The target is a bacterial ribulose-5-phosphate 4-epimerase/fuculose-1-phosphate aldolase.

Target sequence: MSFAHSPAGRIAESGPLSEAEQQTRIDLAAAYRLAALNGWDDLIYTHISASVPGEPGHFLINPFGLAFDEVCASNLVKIDIAGNIVGASEHPVNATGFALHAAVHAARDDAFCVLSCRL

Starting minibinder sequence: GKLRVRIRIRREGDYTVIELRVKDDDGDELVMLAFKTKNREKDVEAAAEVLEEEVEIEEEDEVEIEAEIEGENPEEAAAAIVAKIAARQ

Folding the sequences together gives this model.
Amino acid sequence: MSFAHSPAGRIAESGPLSEAEQQTRIDLAAAYRLAALNGWDDLIYTHISASVPGEPGHFLINPFGLAFDEVCASNLVKIDIAGNIVGASEHPVNATGFALHAAVHAARDDAFCVLSCRL
Amino acid sequence: GKLRVRIRIRREGDYTVIELRVKDDDGDELVMLAFKTKNREKDVEAAAEVLEEEVEIEEEDEVEIEAEIEGENPEEAAAAIVAKIAARQ
Repeated sequence: MSFAHSPAGRIAESGPLSEAEQQTRIDLAAAYRLAALNGWDDLIYTHISASVPGEPGHFLINPFGLAFDEVCASNLVKIDIAGNIVGASEHPVNATGFALHAAVHAARDDAFCVLSCRL
Repeated sequence: GKLRVRIRIRREGDYTVIELRVKDDDGDELVMLAFKTKNREKDVEAAAEVLEEEVEIEEEDEVEIEAEIEGENPEEAAAAIVAKIAARQ
């Protein structure tokens, strides 16, 4: 148990994000960086999406227009099942590219991460 | 045209990984992975039924199902397959 190493010495500068969402953002951003390192970002229409823990119907996906090595935890875009942006975002998303992911997430309430690419 | 479909379902640690591949006659291929925690055997049964194939699912860490279907667009076919599998929740 380590309650003491969470809030006492830290400014809550990340805003209202839950710890679960923040961890998901970190993991997903790492997945995009790994895709870039492996050359998967050269594949047409590659997308990775992840469910937001504790927020049914909300997902994270890469910002449209940024390279995969430019994706970070803070610029991932939260969207609903229809691909509409939830909250504020400096970047749009490719709603058409999310549509297949949305079908999987809608069909599989335990599908926490979906990756698609076109070879 | 013809679309070649392959579904692989395997265990990776605590996760079930479902890989769907749909390839057209021109060689264009959609690859899709989903990571989940629920029962792999139900996913195998659903995929086999949707693709109208018989599979043995008794002991393997990985199951592969292959089929050919009619269609023109790998993305549309993948969405339809996912939707049909989902209907078997």

All structures and effects described here come from a structural model and remain predictions, untested by experiment.

The first variant, V31→H, has weaker predicted binding than the starting design, which remains the template for further changes. V31, on the binder's third strand, forms a backbone hydrogen bond with target C117 and rests against C117 and L119. With histidine, the model finds no reliable placement for the binder. A polar ring may suit these nonpolar neighbours poorly.

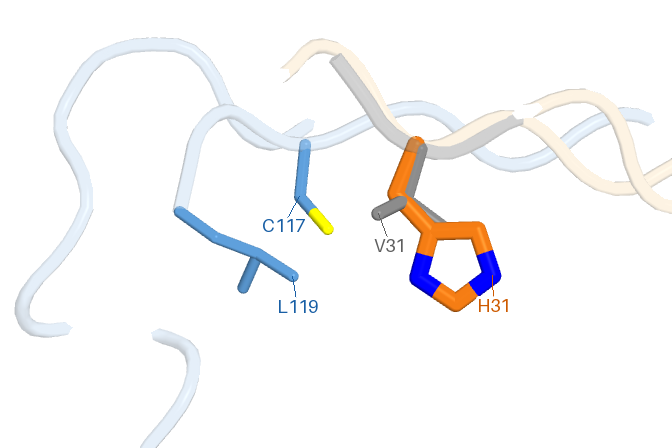
V31→H near target C117 and L119, with the old side chain in gray, the new one in orange and target residues in blue. Throughout, dashed lines are the polar contacts of just the one model drawn; the text follows the consensus of the predictions, so the two can differ.

L30→F strengthens predicted binding and becomes the template. The leucine only grazes target L100 and C117, whereas phenylalanine lies against L100, S116, C117 and R118. Binder M32, K36 and V82 also gain contacts. The larger ring probably fills space that leucine leaves open in this pose.

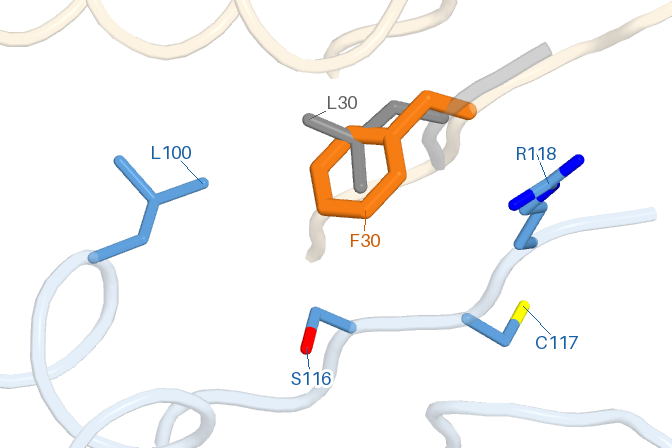
L30→F with target L100, S116, C117 and R118.

With F35→Y, predicted binding is weaker. Both residues, farther along the third strand, make backbone hydrogen bonds to target F112 and C113, but tyrosine loses the packing against F112, as does binder T37. The added hydroxyl seems to disturb a nonpolar fit, and F35 stays.

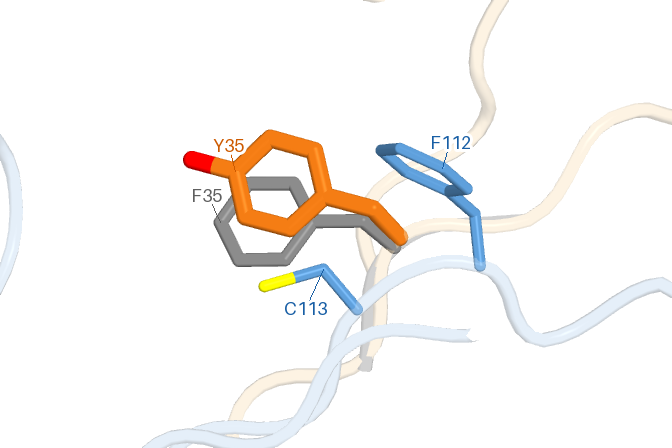
F35→Y beside target F112 and C113.

K23→E + F35→S + D43→I makes predicted binding much weaker, and no dependable pose emerges. K23, on the binder's second strand, has no stable target contact to lose. Serine, however, removes the ring that meets target F112 and C113, and isoleucine cannot replace the salt bridge from D43, on the first helix, to target R108. Either loss could matter, but this variant cannot separate them.

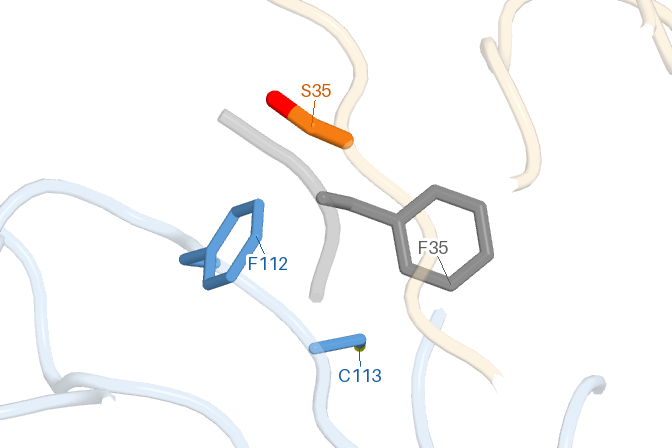
F35→S with target F112 and C113.

K36→G gives much stronger predicted binding and is carried forward. The lysine, on the third strand, forms a salt bridge with target D110 and touches A111, but also brings its positive charge close to target R108. Glycine hardly touches this loop. Relief from repulsion plausibly outweighs the lost bridge, so a salt bridge should be judged together with the charges around it.

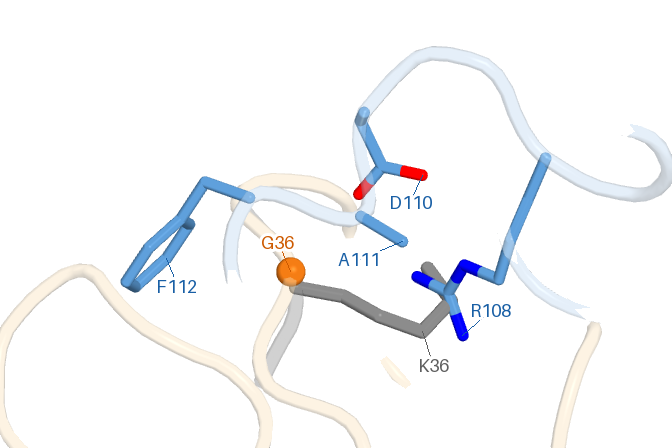
K36→G near target R108, D110, A111 and F112.

Next comes F30→L + V31→L + A34→V, for which predicted binding is stronger. The pose shifts, and the third strand's pairing slides by one residue. The backbone bonds to target L119, C117 and L115 now come from L30, M32 and V34, instead of positions 29, 31 and 33.

Neighbouring side chains on a strand point in opposite directions, so this slide reassigns their roles. L31 gives up the C117 bond to pack against target L100 and R118, and L33 also reaches L100. V34 nestles against L115, where alanine had only faint contacts nearby. No single change can be credited, and all three enter the template.

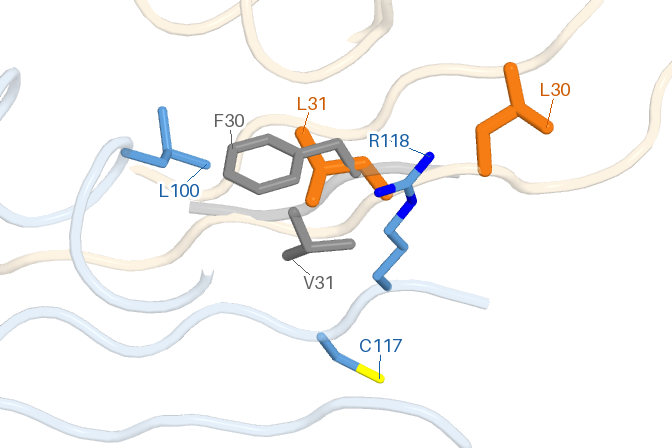
V31→L and F30→L with target L100, C117 and R118, the old binder laid onto the new pose.

T37→L weakens predicted binding. Threonine, late in the third strand, rests against target R108. Leucine also reaches D110 and A111, while binder V34 loses its packing on L115. The extra nonpolar bulk may fit badly beside a charged loop and unsettle the strand.

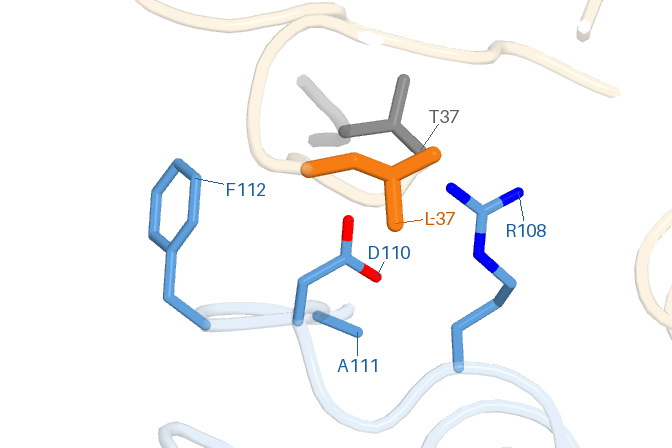
T37→L beside target R108, D110, A111 and F112.

For D43→V, predicted binding is much weaker. Aspartate pairs with target R108, whereas valine holds no lasting contact. Binder T37 gains hydrogen bonds to R108 and D110, but K38 stops packing against D110. This single change suggests that R108 needs its negative partner, and that the new hydrogen bonds are a poor substitute.

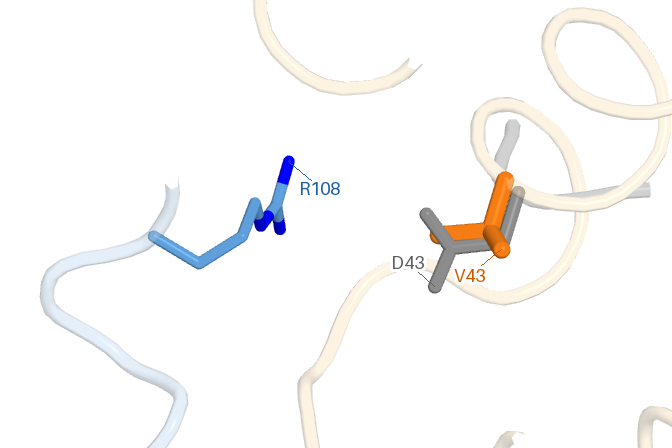
D43→V and target R108.

E29→D + L31→Y + A78→V leaves predicted binding much weaker. In the loop before the third strand, aspartate keeps glutamate's contact with target L119. On the second helix, valine packs against target L100, which alanine only brushes. Tyrosine keeps L100 and R118 and adds S116 and C117. Yet binder M32, L33 and V34 lose packing on target C117, V104 and L115, respectively. Crowding is possible, though this variant alone cannot identify its source.

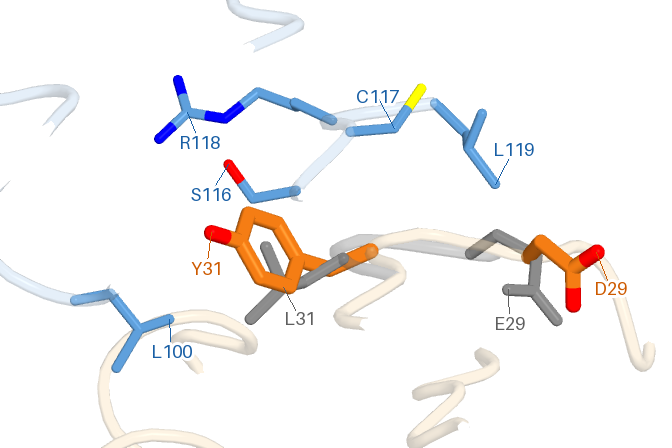
L31→Y and E29→D with target L100, S116, C117, R118 and L119.

Predicted binding is weaker with T37→Y. The ring touches target D110 as well as R108, but binder K38 loses its packing and its backbone hydrogen bond to D110. The binder's R40 also comes near the like charge of R108. Again, a larger residue here appears to displace useful neighbouring contacts.

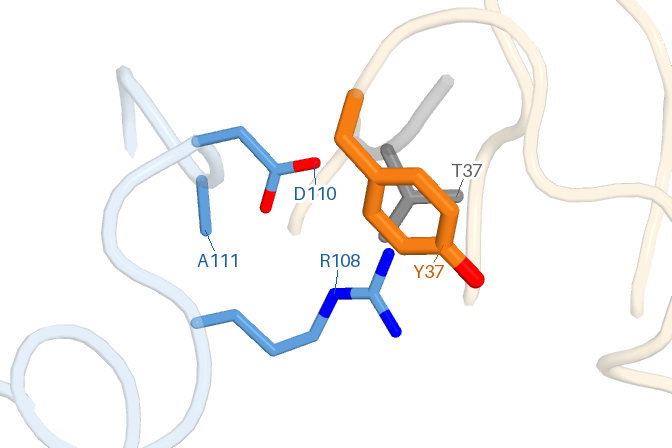
T37→Y near target R108, D110 and A111.

T37→R produces much weaker predicted binding. Arginine gains a salt bridge to target D110 but sits close to R108, as K36 once did. New hydrogen bonds form from binder G36 and Q89, yet K38 loses its hold on D110 and the D43 bridge to R108 disappears. Positive charge probably compounds the cost of bulk, and T37 is retained.

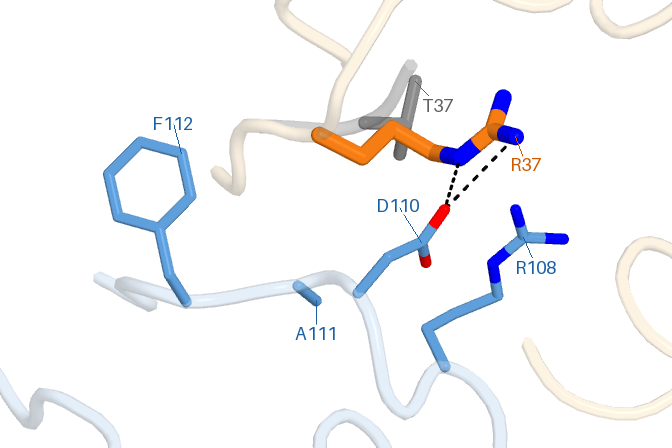
T37→R with target R108, D110, A111 and F112.

L31→Y on its own also makes predicted binding much weaker. Tyrosine again adds target S116 and C117 to leucine's contacts, while binder L33 gains S116 and loses V104. The ring may pull L33 away from a good hydrophobic partner. This change is enough to account for the earlier loss with E29→D + L31→Y + A78→V, leaving the effects of the other two unknown.

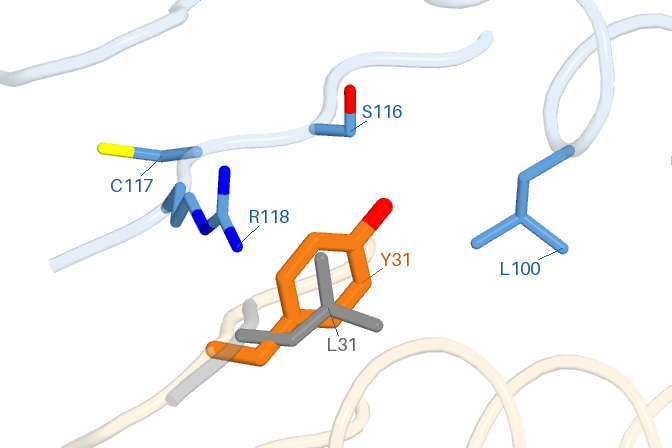
L31→Y among target L100, S116, C117 and R118.

Under F35→H, predicted binding weakens. In the current template, phenylalanine sits among target V104, R108, A111 and V114. With histidine the pose shifts back to the earlier pairing: H35 bonds to the backbone of F112 and C113, L31 to C117, and E29 to L119. The smaller, more polar ring probably anchors less well in that largely nonpolar site.

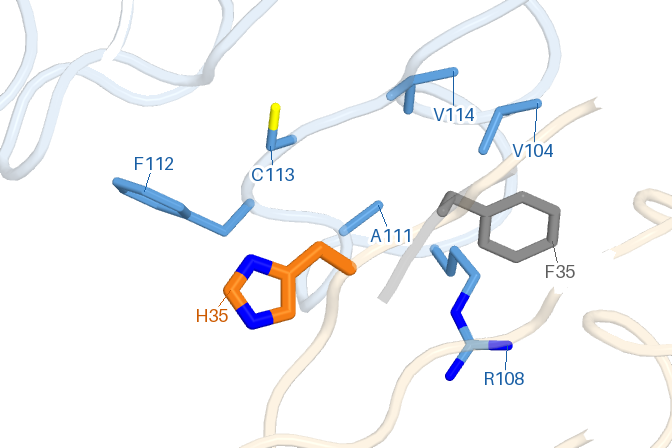
F35→H with target V104, R108, A111, F112, C113 and V114.

M32→Q leaves predicted binding essentially unchanged, and the template keeps methionine. Glutamine preserves the backbone hydrogen bond to target C117 but loses the packing against it. The main chain appears to do most of the work at this position.

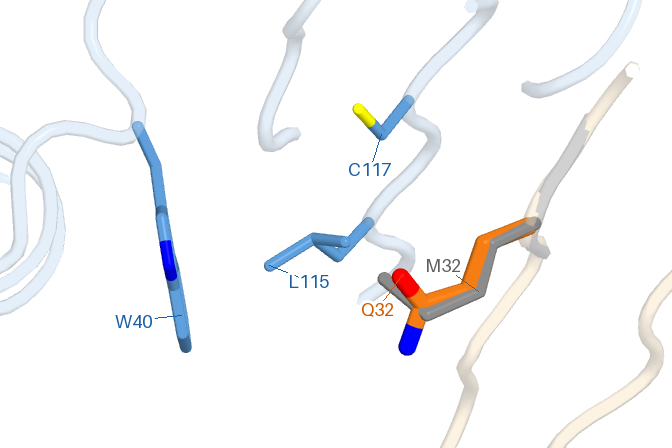
M32→Q near target W40, L115 and C117.

E58→L yields stronger predicted binding and joins the template. Neither residue, on the binder's fourth strand, makes a persistent contact with the target. The only gain is between binder M32 and target W40. An indirect effect on the binder's fold or charge is possible, but the contacts do not explain the result.

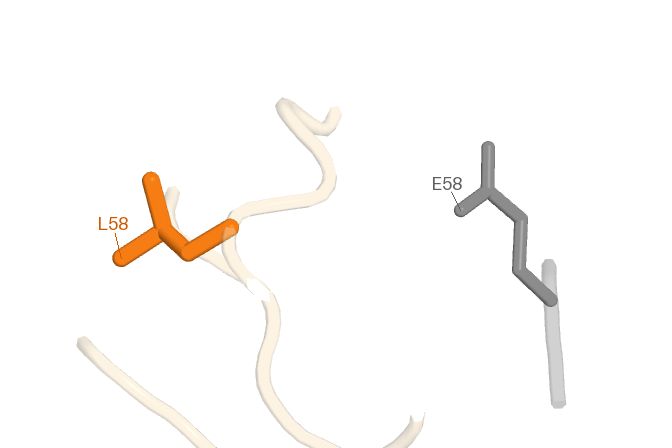
E58→L with the old binder laid onto the new pose and no target residue close enough to draw.

With G36→L, predicted binding stays about level, so glycine remains. Leucine packs against target R108, D110 and A111, which glycine scarcely reaches. Binder E29 takes over the L119 backbone bond from L30, and L31 loses target L100, so gains and losses may cancel. Tolerance of leucine suggests that lysine's drawback here is its charge more than its size.

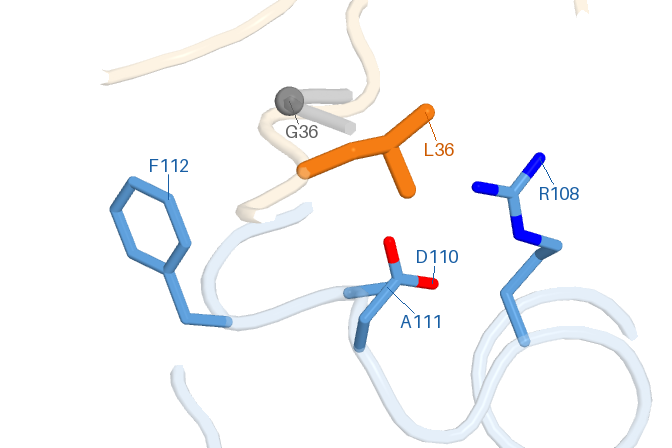
G36→L beside target R108, D110, A111 and F112.

L30→A results in much weaker predicted binding. The backbone bond from position 30 to target L119 is lost, and alanine only skims C117. The pose shifts toward the earlier pairing, with L31 leaving target L100 and M32 losing W40 and its bond to C117. Although leucine's evident contact is through its backbone, its side chain may help hold the strand in position.

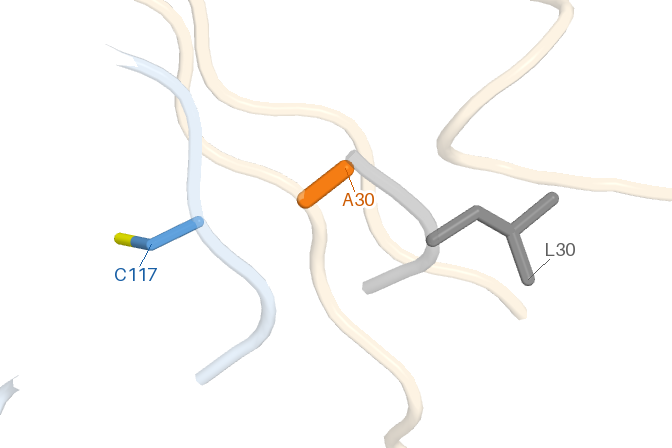
L30→A and target C117.

E29→P + L30→F + G36→K gives much weaker predicted binding. The pose shifts: proline takes the backbone bond to target L119, and phenylalanine returns to L100, S116 and C117. Lysine recovers both its D110 salt bridge and its proximity to R108, while binder L31 and M32 lose their template contacts. The earlier result at position 36 makes lysine a suspect, but the three effects are not separable.

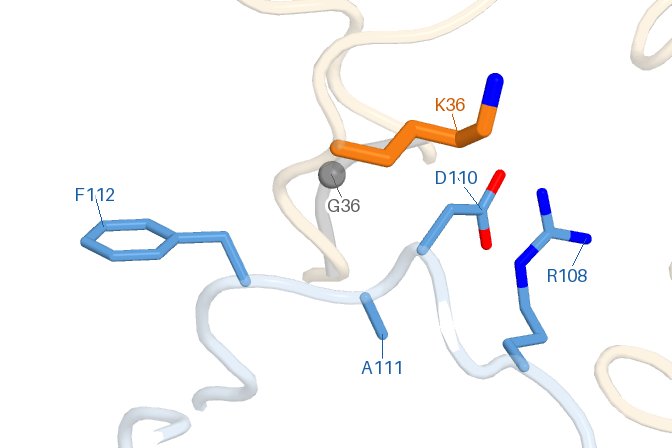
G36→K near target R108, D110, A111 and F112.

D43→E makes predicted binding weaker. Glutamate keeps the salt bridge to target R108, but its longer side chain also approaches the negative charge of target D110. Aspartate seems to have the right reach to engage one without being repelled by the other.

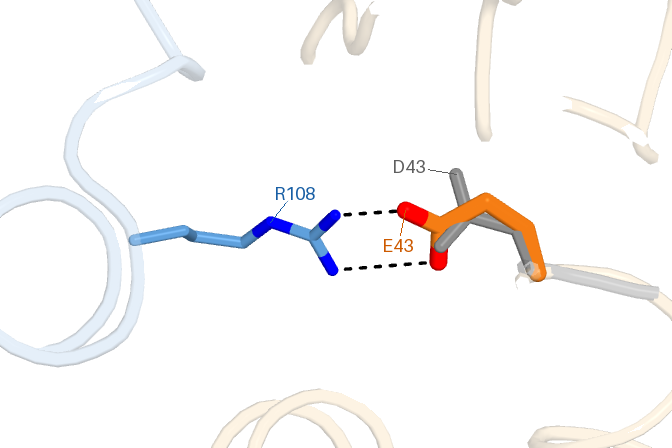
D43→E and target R108.

The best design overall is the template carrying V31→L + A34→V + K36→G + E58→L, with position 30 back at its original leucine. Its predicted binding is much stronger than that of the starting design, and the model places it on the target with confidence.

Final sequence: GKLRVRIRIRREGDYTVIELRVKDDDGDELLMLVFGTKNREKDVEAAAEVLEEEVEILEEDEVEIEAEIEGENPEEAAAAIVAKIAARQ

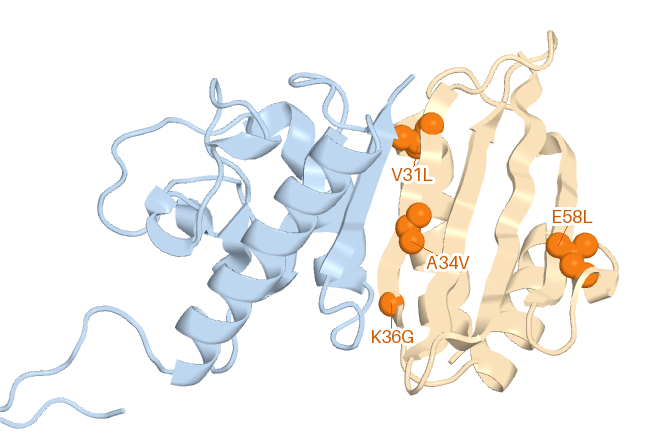
The whole final complex, with the target in pale blue, the binder in pale orange and side chains that differ from the start as orange spheres.

For this target, the predictions favor a binder strand running along the target's backbone, with L30, M32 and V34 hydrogen-bonded to L119, C117 and L115. Hydrophobic side chains support that pairing: L31 and L33 cover target L100, L33 and F35 meet V104, and the second helix adds V82 against V104 and A86 against A107. They favor leucine at 31 over tyrosine, phenylalanine at 35 over more polar rings, and more bulk than alanine at 30, while position 32 tolerates glutamine. Leucine at 58 is favored without a clear structural reason.

Around target R108 and D110, the predictions favor a short acid at 43, an uncharged residue at 36 and a compact threonine at 37, leaving binder K38 free to hold D110. Binder E75 supplies another salt bridge, to target R118, although it is not varied here. The things to avoid are positive charge at 36 or 37, removing or lengthening the acid at 43, and large side chains that gain contacts at their neighbours' expense.